# Reshaping a helical minibinder against a DUF47 family protein

The starting design is a 93-residue minibinder that lays helices 1 and 4 across the helices of a DUF47 family protein from Sulfuracidifex, with helix 5 touching one edge.

Target sequence: MSMSDIKVSRILFEFETIIKDHSFYLDELQNMIEIPEFDVEKAERLIKRMRRVRRDLERGINVITQNVESMSETNMKEEALGILNYLMTVGLKEEKEMLMQLKDSLTKRGIQNDLEKDVDQIQRILNNISRFSF

Starting design: RRRRELRRDARRFFLELFSFFKNGDLDGAVDALIRFAKRHLDGDDVDEFVAELRAAADSGDGSALLKLVNKMLQLLDDALDFDEDAEDEDEDE

In silico complex, binder last:
Amino acid sequence: MSMSDIKVSRILFEFETIIKDHSFYLDELQNMIEIPEFDVEKAERLIKRMRRVRRDLERGINVITQNVESMSETNMKEEALGILNYLMTVGLKEEKEMLMQLKDSLTKRGIQNDLEKDVDQIQRILNNISRFSF
Amino acid sequence: RRRRELRRDARRFFLELFSFFKNGDLDGAVDALIRFAKRHLDGDDVDEFVAELRAAADSGDGSALLKLVNKMLQLLDDALDFDEDAEDEDEDE
């Protein structure tokens, strides 16, 4: 078992919870966008929670992308690549799209926001993942 | 236009799929993959994909099954018509 295997193994274990939390917050974001009555304070709390989860995702993604090509455990390597592919194709892409919709909704209501920073962060993460062949 | 709903369905499906892999339930994972593929792929592509899934499962090769998960994600990416701000991965620069 290589040092890269050990580092990625820890991230995969942590990601079980982090990805579930991320998915739960995506469901909350979807519900917020669909409801006619908009609660600004609830939106601000959700944005902060998503930023915390996204920070944890980015940290773990960076560990994976820096180590995956040096891994010797085949099953673990393929699991790590599968999770990166899921995040690029589905999870983070969905977050980016919904945050763009939320940004438009807040702007139309005259509510000042900095969600462009969140969208830019997600795009940088997607760009980092995109250099892998799946 | 059902692209958003498909992505949400794919998200929830893949969370369940990863749970099957973590629990070592490869038969459950294969069954779930077959059901999802039949829902979203054309008939000829489905038959070929199912044959590859069954061969990988029969060998007990979890790495081969995970590679087929990635193949399905690529097929979904093509079907979802993703509007990436970055171009495709074939030499944007």

Every structure and binding outcome described here is computed, not measured. Each variant is compared with the template, the best design up to that point. Residues belong to the binder unless marked as the target's.

## The arginines of helix 1 and the middle of helix 4

The first variant swaps R to Y at position 8, R to I at 11, D to N at 85 and E to A at 89. R11 hydrogen-bonds to target S23, packs against target L26 and Y86, and forms salt bridges with target D27 and E94. R8 only grazes the target, and the other two make no steady contact. Predicted binding is far weaker, with no reliable pose. Isoleucine cannot supply R11's polar bonds, a plausible cause, though the swaps are not separated.

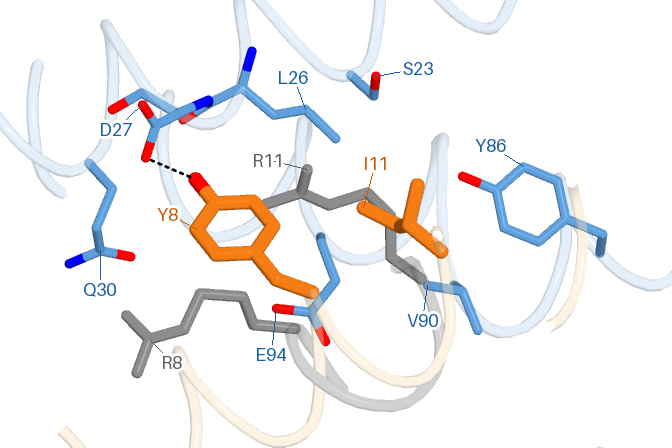
R to I at 11 and R to Y at 8 near target S23, D27 and E94, with old side chains gray, new ones orange and target residues blue. These views use one predicted model apiece and draw its polar contacts as dashes; the text follows the consensus of the predictions, so the two can differ.

Next come R to L at position 12, which pairs with target D27, and L to T at 73, which rests on target N85 and Y86. The variant is predicted to bind more weakly. L12 loses the salt bridge and the smaller T73 shifts to target T89; either could be costly.

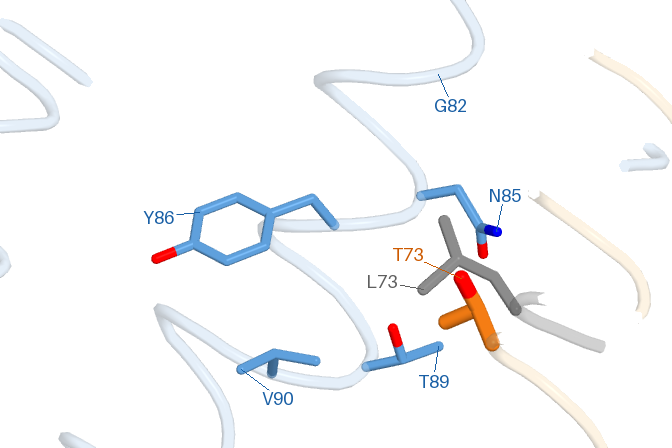
L to T at 73 near target N85, Y86 and T89.

N to L at position 70 replaces a hydrogen-bond partner of target N85, alongside D to E at 85, which has no steady contact. The pair is predicted to be strongly deleterious, and no dependable pose emerges. Leucine's lack of a polar group is the likelier explanation.

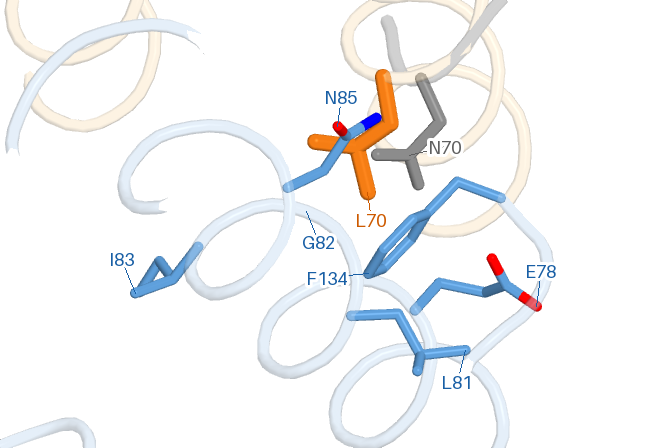
N to L at 70, laid onto the template's pose, near target G82 and N85.

R to Y at position 8, at the fringe near target Q30, E34 and E94, now accompanies D to H at 77, which lies against target T89. The change is predicted to be neutral. Y8 brushes target D27 and H77 still meets target T89. Tyrosine at 8 therefore seems tolerable, adding suspicion that losing R11 hurt earlier.

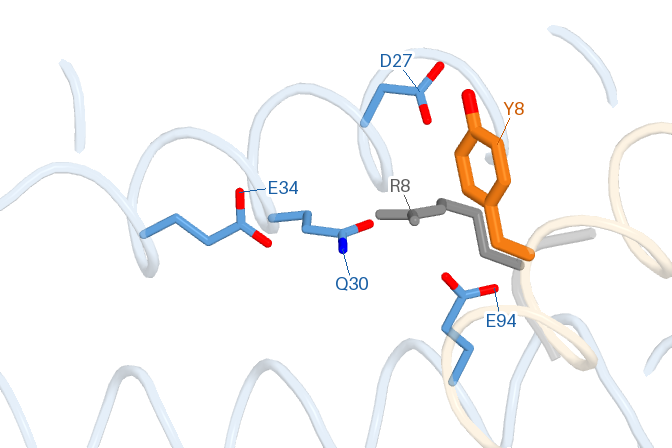
R to Y at 8 near target D27, Q30, E34 and E94.

Another variant combines F to L at position 20, which makes no steady contact, with D to S at 77, beside target T89. These swaps are predicted to boost binding, and this becomes the template. S77 hardly reaches target T89, while L15 settles onto target S23. Shedding a negative charge may suit this acidic target, but histidine at 77 brought no gain in the previous variant, so the cause is unclear.

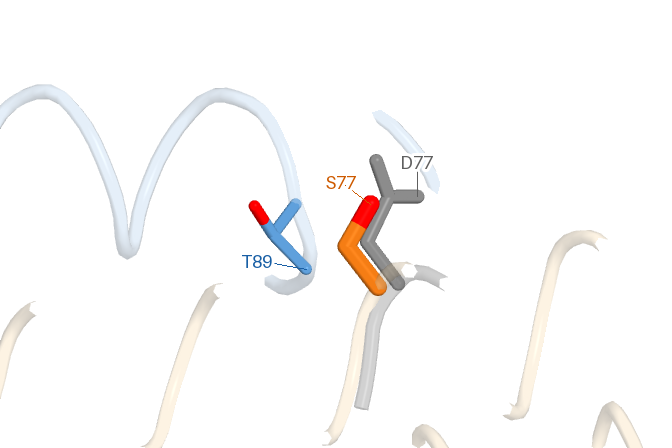
D to S at 77 beside target T89.

The following swaps are K to R at position 22, D to E at 27, L to N at 73 and A to E at 79. K22 pairs with target E16, L73 covers target N85 and Y86, and the others lack steady contacts. The variant is markedly inferior by the score. R22 bridges target E16 and E79, but N73 makes only glancing contact and N70 loses its bond to target N85. Position 73 may need leucine's hydrophobic reach.

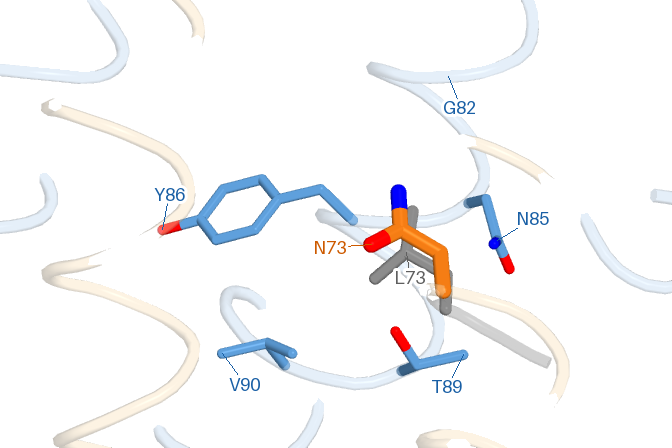
L to N at 73 near target G82, N85 and Y86.

Now R goes to K at position 7, R to L at 11, F to R at 18 and L to N at 76. Besides R11's network, this alters R7's salt bridge to target E97, F18's packing on target I83 and Y86, and L76's light touch on target T89 and V90. Predicted binding falls sharply, without a credible pose. Losing R11 and placing a charge against a hydrophobic patch are both suspects.

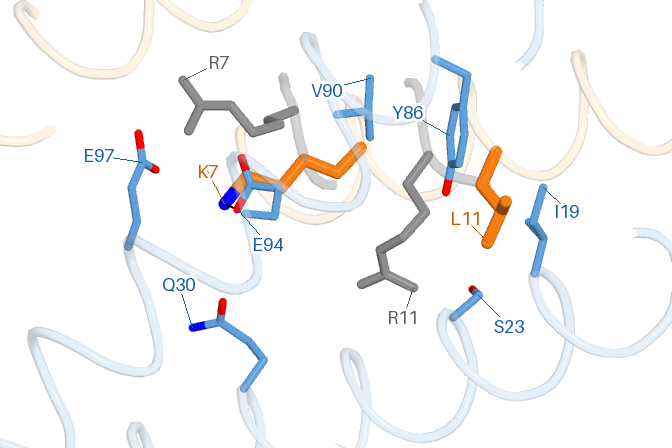
R to L at 11 and R to K at 7 near target S23, Y86, E94 and E97.

## The flanks of helices 1 and 4

This variant swaps R to H at position 7, R to S at 8, L to N at 15 and S to N at 63. R7 pairs with target E97, R8 is peripheral, L15 lies on target I19 and S23, and S63 makes a backbone hydrogen bond with target N75. It is predicted to bind much more weakly. H7 loses the salt bridge, N63 trades its bond for contact with target T74, and N15 barely reaches the target. A polar amide is probably a poor partner for target I19.

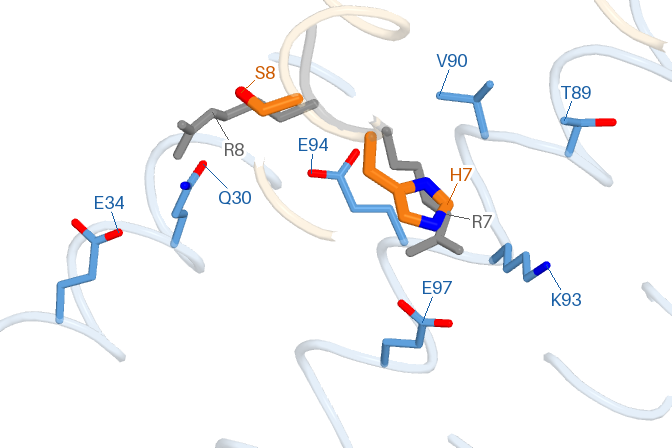
R to H at 7 and R to S at 8 near target Q30, E94 and E97.

Along helix 4, S goes to G at position 63, N to D at 70, L to V at 73 and L to I at 80. The old residues meet target N75, N85, Y86 and, faintly, T89, respectively. The set is predicted to diminish binding greatly. G63 and I80 lose contact, D70 drops the hydrogen bond, and V73 leaves target Y86. Aspartate has asparagine's shape but lacks its donor group, which may matter here.

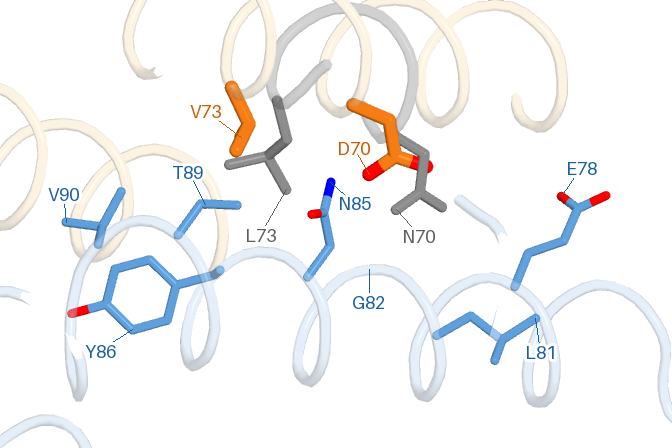
L to V at 73 and N to D at 70 near target N85, Y86 and T89.

Next are R to I at position 4, L to Q at 66, N to F at 70 and L to F at 76. L66 sits against target N75, E78 and E79, N70 bonds to target N85, and the others barely touch. Predicted binding is much weaker. Q66 pulls away, while F70 lies on target E78, E79 and G82. That added bulk apparently cannot make up for the lost packing and bonding.

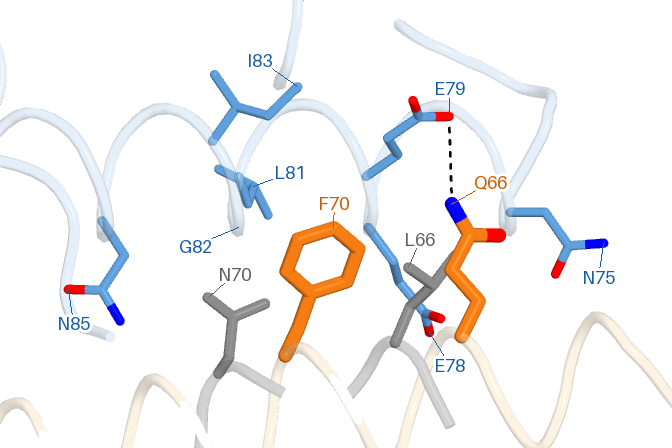
N to F at 70 and L to Q at 66 near target E78, E79, G82 and N85.

R to H at position 7 and R to L at 11 come with F to Y at 18 and S to A at 77. The arginines supply salt bridges, F18 contacts target I83 and Y86, and S77 skims target T89. The combination is predicted to be highly deleterious, with no trustworthy pose, as with every hydrophobic replacement of R11 so far.

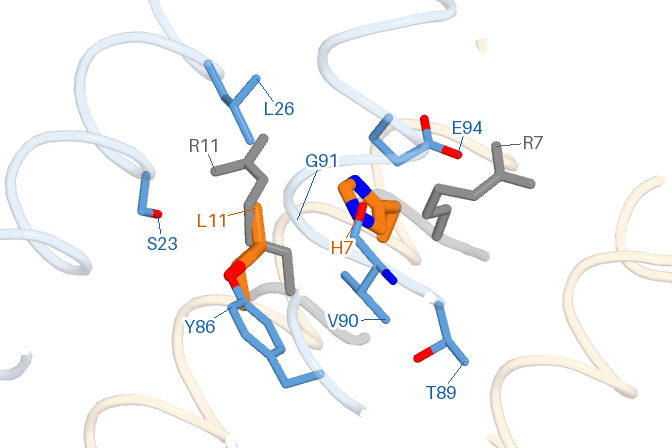
R to L at 11 and R to H at 7 near target S23, L26, Y86 and E94.

R to S at position 7 replaces the partner of target E97, and F to L at 18 shrinks the side chain on target I83 and Y86. The result is predicted to be neutral, so the template stays. S7 hydrogen-bonds to target E94, R3 takes over the salt bridge, and L18 only brushes target E16 and I19. Neither R7 nor F18 appears essential.

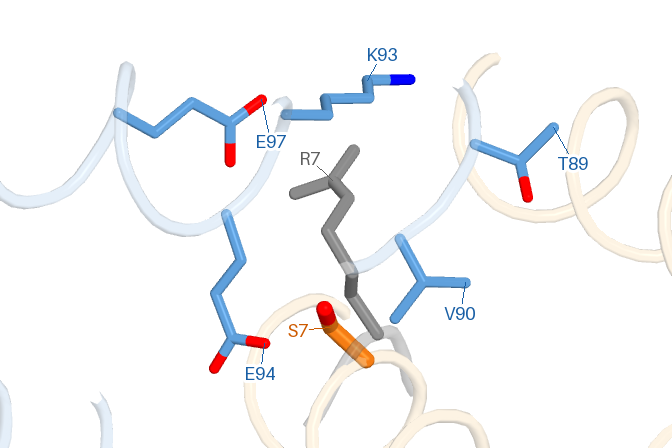
R to S at 7 near target V90, E94 and E97.

F to L at position 18 returns with G to S at 62, S to A at 63 and L to M at 66. F18 rests on target I83 and Y86, while the other three gather around target N75, with L66 also reaching target E78 and E79. The variant is superior by the score and becomes the template. S62 hydrogen-bonds to target N75, A63 keeps the backbone bond and packs on target T74 and E78, and M66 extends to target G82. L18 retains target I83, which F14 now also meets. A snugger fit probably helps, though no single swap can be credited.

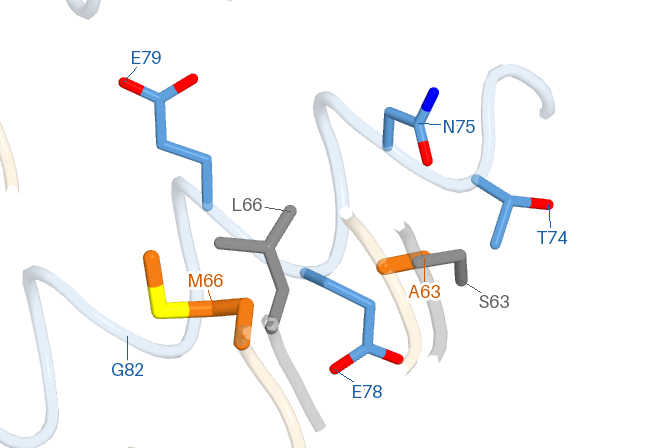
L to M at 66 and S to A at 63 near target T74, N75, E78 and G82.

The next swaps are R to I at position 8, A to G at 63, K to P at 67 and D to E at 88. A63 nestles against target T74, N75 and E78, K67 touches target E78, and the others contribute little contact. They are predicted to diminish binding. G63 retreats and S62 loses its hydrogen bond, though P67 still meets target E78. Glycine and proline both tend to destabilize helices, which may loosen this end.

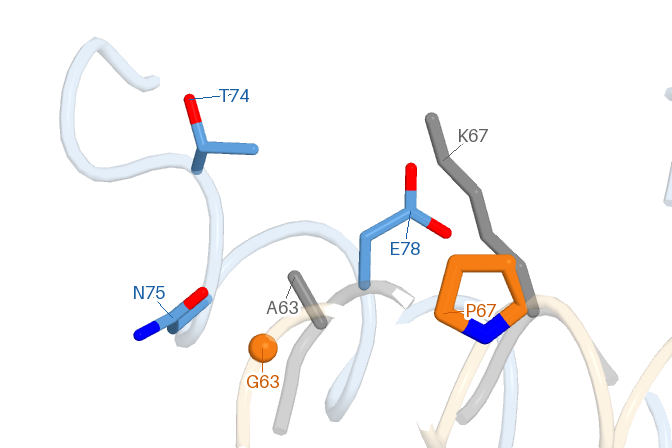
A to G at 63 and K to P at 67 near target T74, N75 and E78.

R to Q at position 11 and R to L at 12 alter both partners of target D27. They come with L to F at 18, on target I83, and N to Y at 70, bonded to target N85. This variant is predicted to bind more weakly. Q11 still touches target S23 and Y86, F18 adds target E16, and Y70 bonds to the backbone of target E78. These contacts probably fail to offset the missing salt bridges.

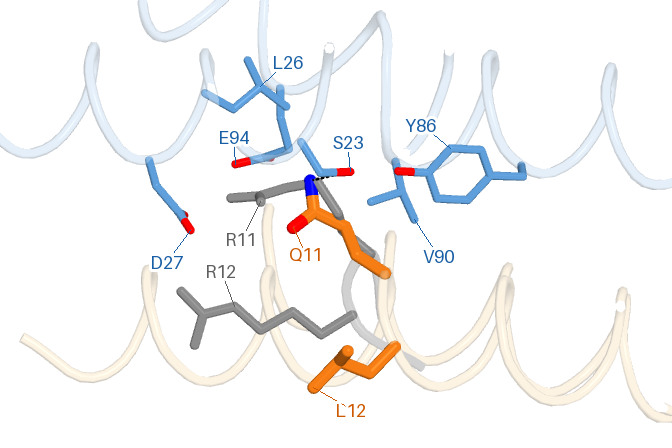
R to Q at 11 and R to L at 12 near target S23, D27 and E94.

## The edge near helix 5 and the outlying positions

R to S at position 7 now joins L to I at 15, I to T at 34 and E to K at 84. R7 pairs with target E97, while E84 sits near that same negative charge. L15 covers target I19, K20 and S23, and I34 has no steady contact. The set is predicted to be beneficial and is carried forward. S7 bonds to target E94, I15 keeps target I19 and K20, and F82 gains target E97. K84 makes no steady contact, so any benefit from it may be relief of repulsion.

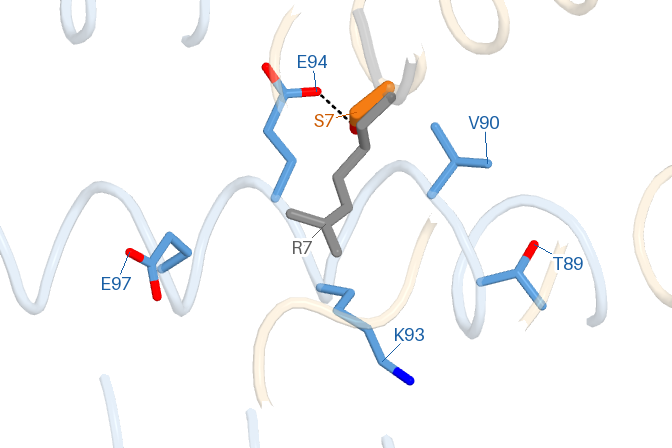
R to S at 7 near target K93, E94 and E97.

K to Q at position 67, against target E78, is paired with D to Q at 83, which grazes target K96. The variant is inferior by the score. Q67 still touches target E78, but Q83 loses contact. Each swap removes a charge near an opposite one, which may weaken attraction.

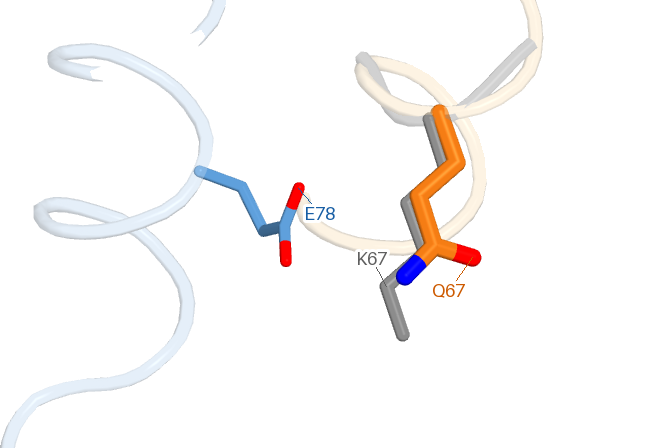
K to Q at 67 beside target E78.

L to G at position 53 and D to A at 90 change residues with no steady target contact. Predicted binding is stronger, and this becomes the template. Neither new residue engages the target. N70 regains a backbone bond to target N85 while L73 slips off that residue, but the contacts do not explain the gain.

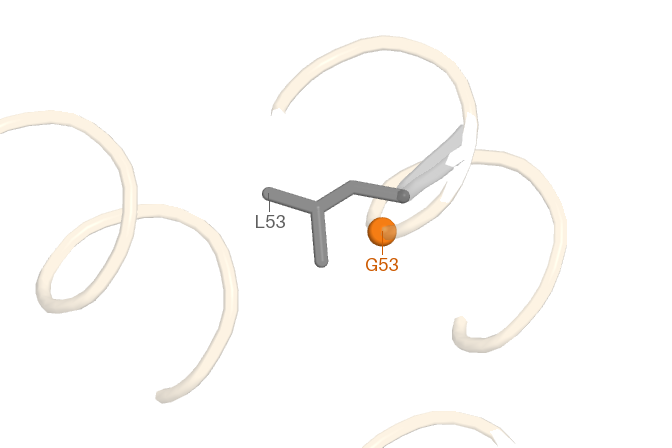
L to G at 53, with no target residue close enough to be drawn.

Another variant swaps K to R at position 22, S to A at 77, F to W at 82 and D to F at 83. K22 and D83 form salt bridges with target E16 and K96, respectively. S77 skims target T89, and F82 lies on target K93, E94 and E97. Predicted binding is essentially unchanged. W82 and F83 reach target M98 and M100, respectively, while R22 switches to target E79. The extra packing may merely balance the lost salt bridge at 83.

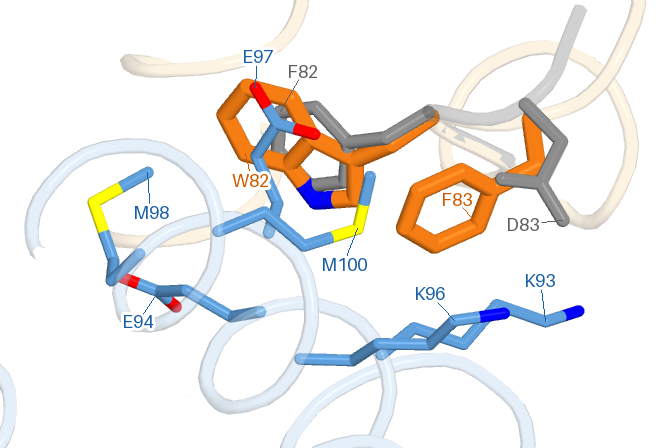
F to W at 82 and D to F at 83 near target K93, K96, E97, M98 and M100.

## The interface as a whole

The best design is the template that introduced G53 and A90. It also carries S7, I15, L18, L20, T34, S62, A63, M66, S77 and K84. It is predicted to bind far more tightly than the start, with a confidently modelled interface.

Final design: RRRRELSRDARRFFIELLSLFKNGDLDGAVDALTRFAKRHLDGDDVDEFVAEGRAAADSGDSAALMKLVNKMLQLLSDALDFDKDAEDEAEDE

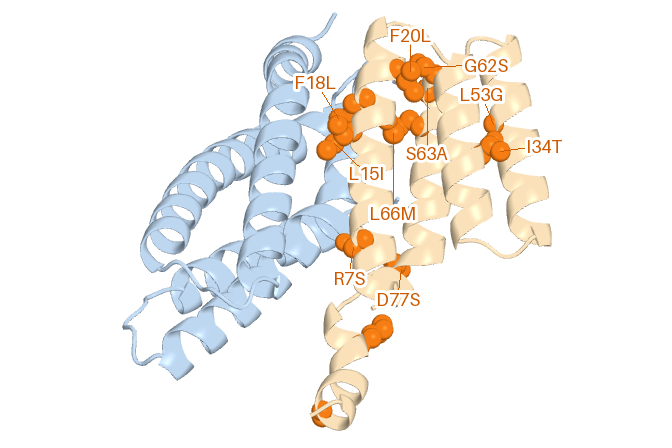
The final complex, with the target pale blue, the binder pale orange and side chains that differ from the start as orange spheres.

Because the swaps came in groups, preferences at single positions remain inferences. On helix 1, the predictions favor arginine at 11, spanning target S23, D27 and E94, and at 12, reinforcing target D27. F14 stays on target G82, I83 and Y86 in the final design, and an aliphatic residue at 15 suits target I19. Positions 7 and 18 accept the smaller serine and leucine.

On helix 4, they favor serine at 62 and alanine at 63 beside target N75, methionine at 66 and lysine at 67 against target E78, asparagine at 70 for target N85, and leucine at 73 for target Y86. Near target E97, an aromatic residue at 82 and a non-acidic one at 84 appear suitable.

The predictions argue against replacing R11 or N70, shortening L73 or making it polar, and putting glycine at 63 or proline at 67. Larger aromatics at the edge add contact without improving predicted binding.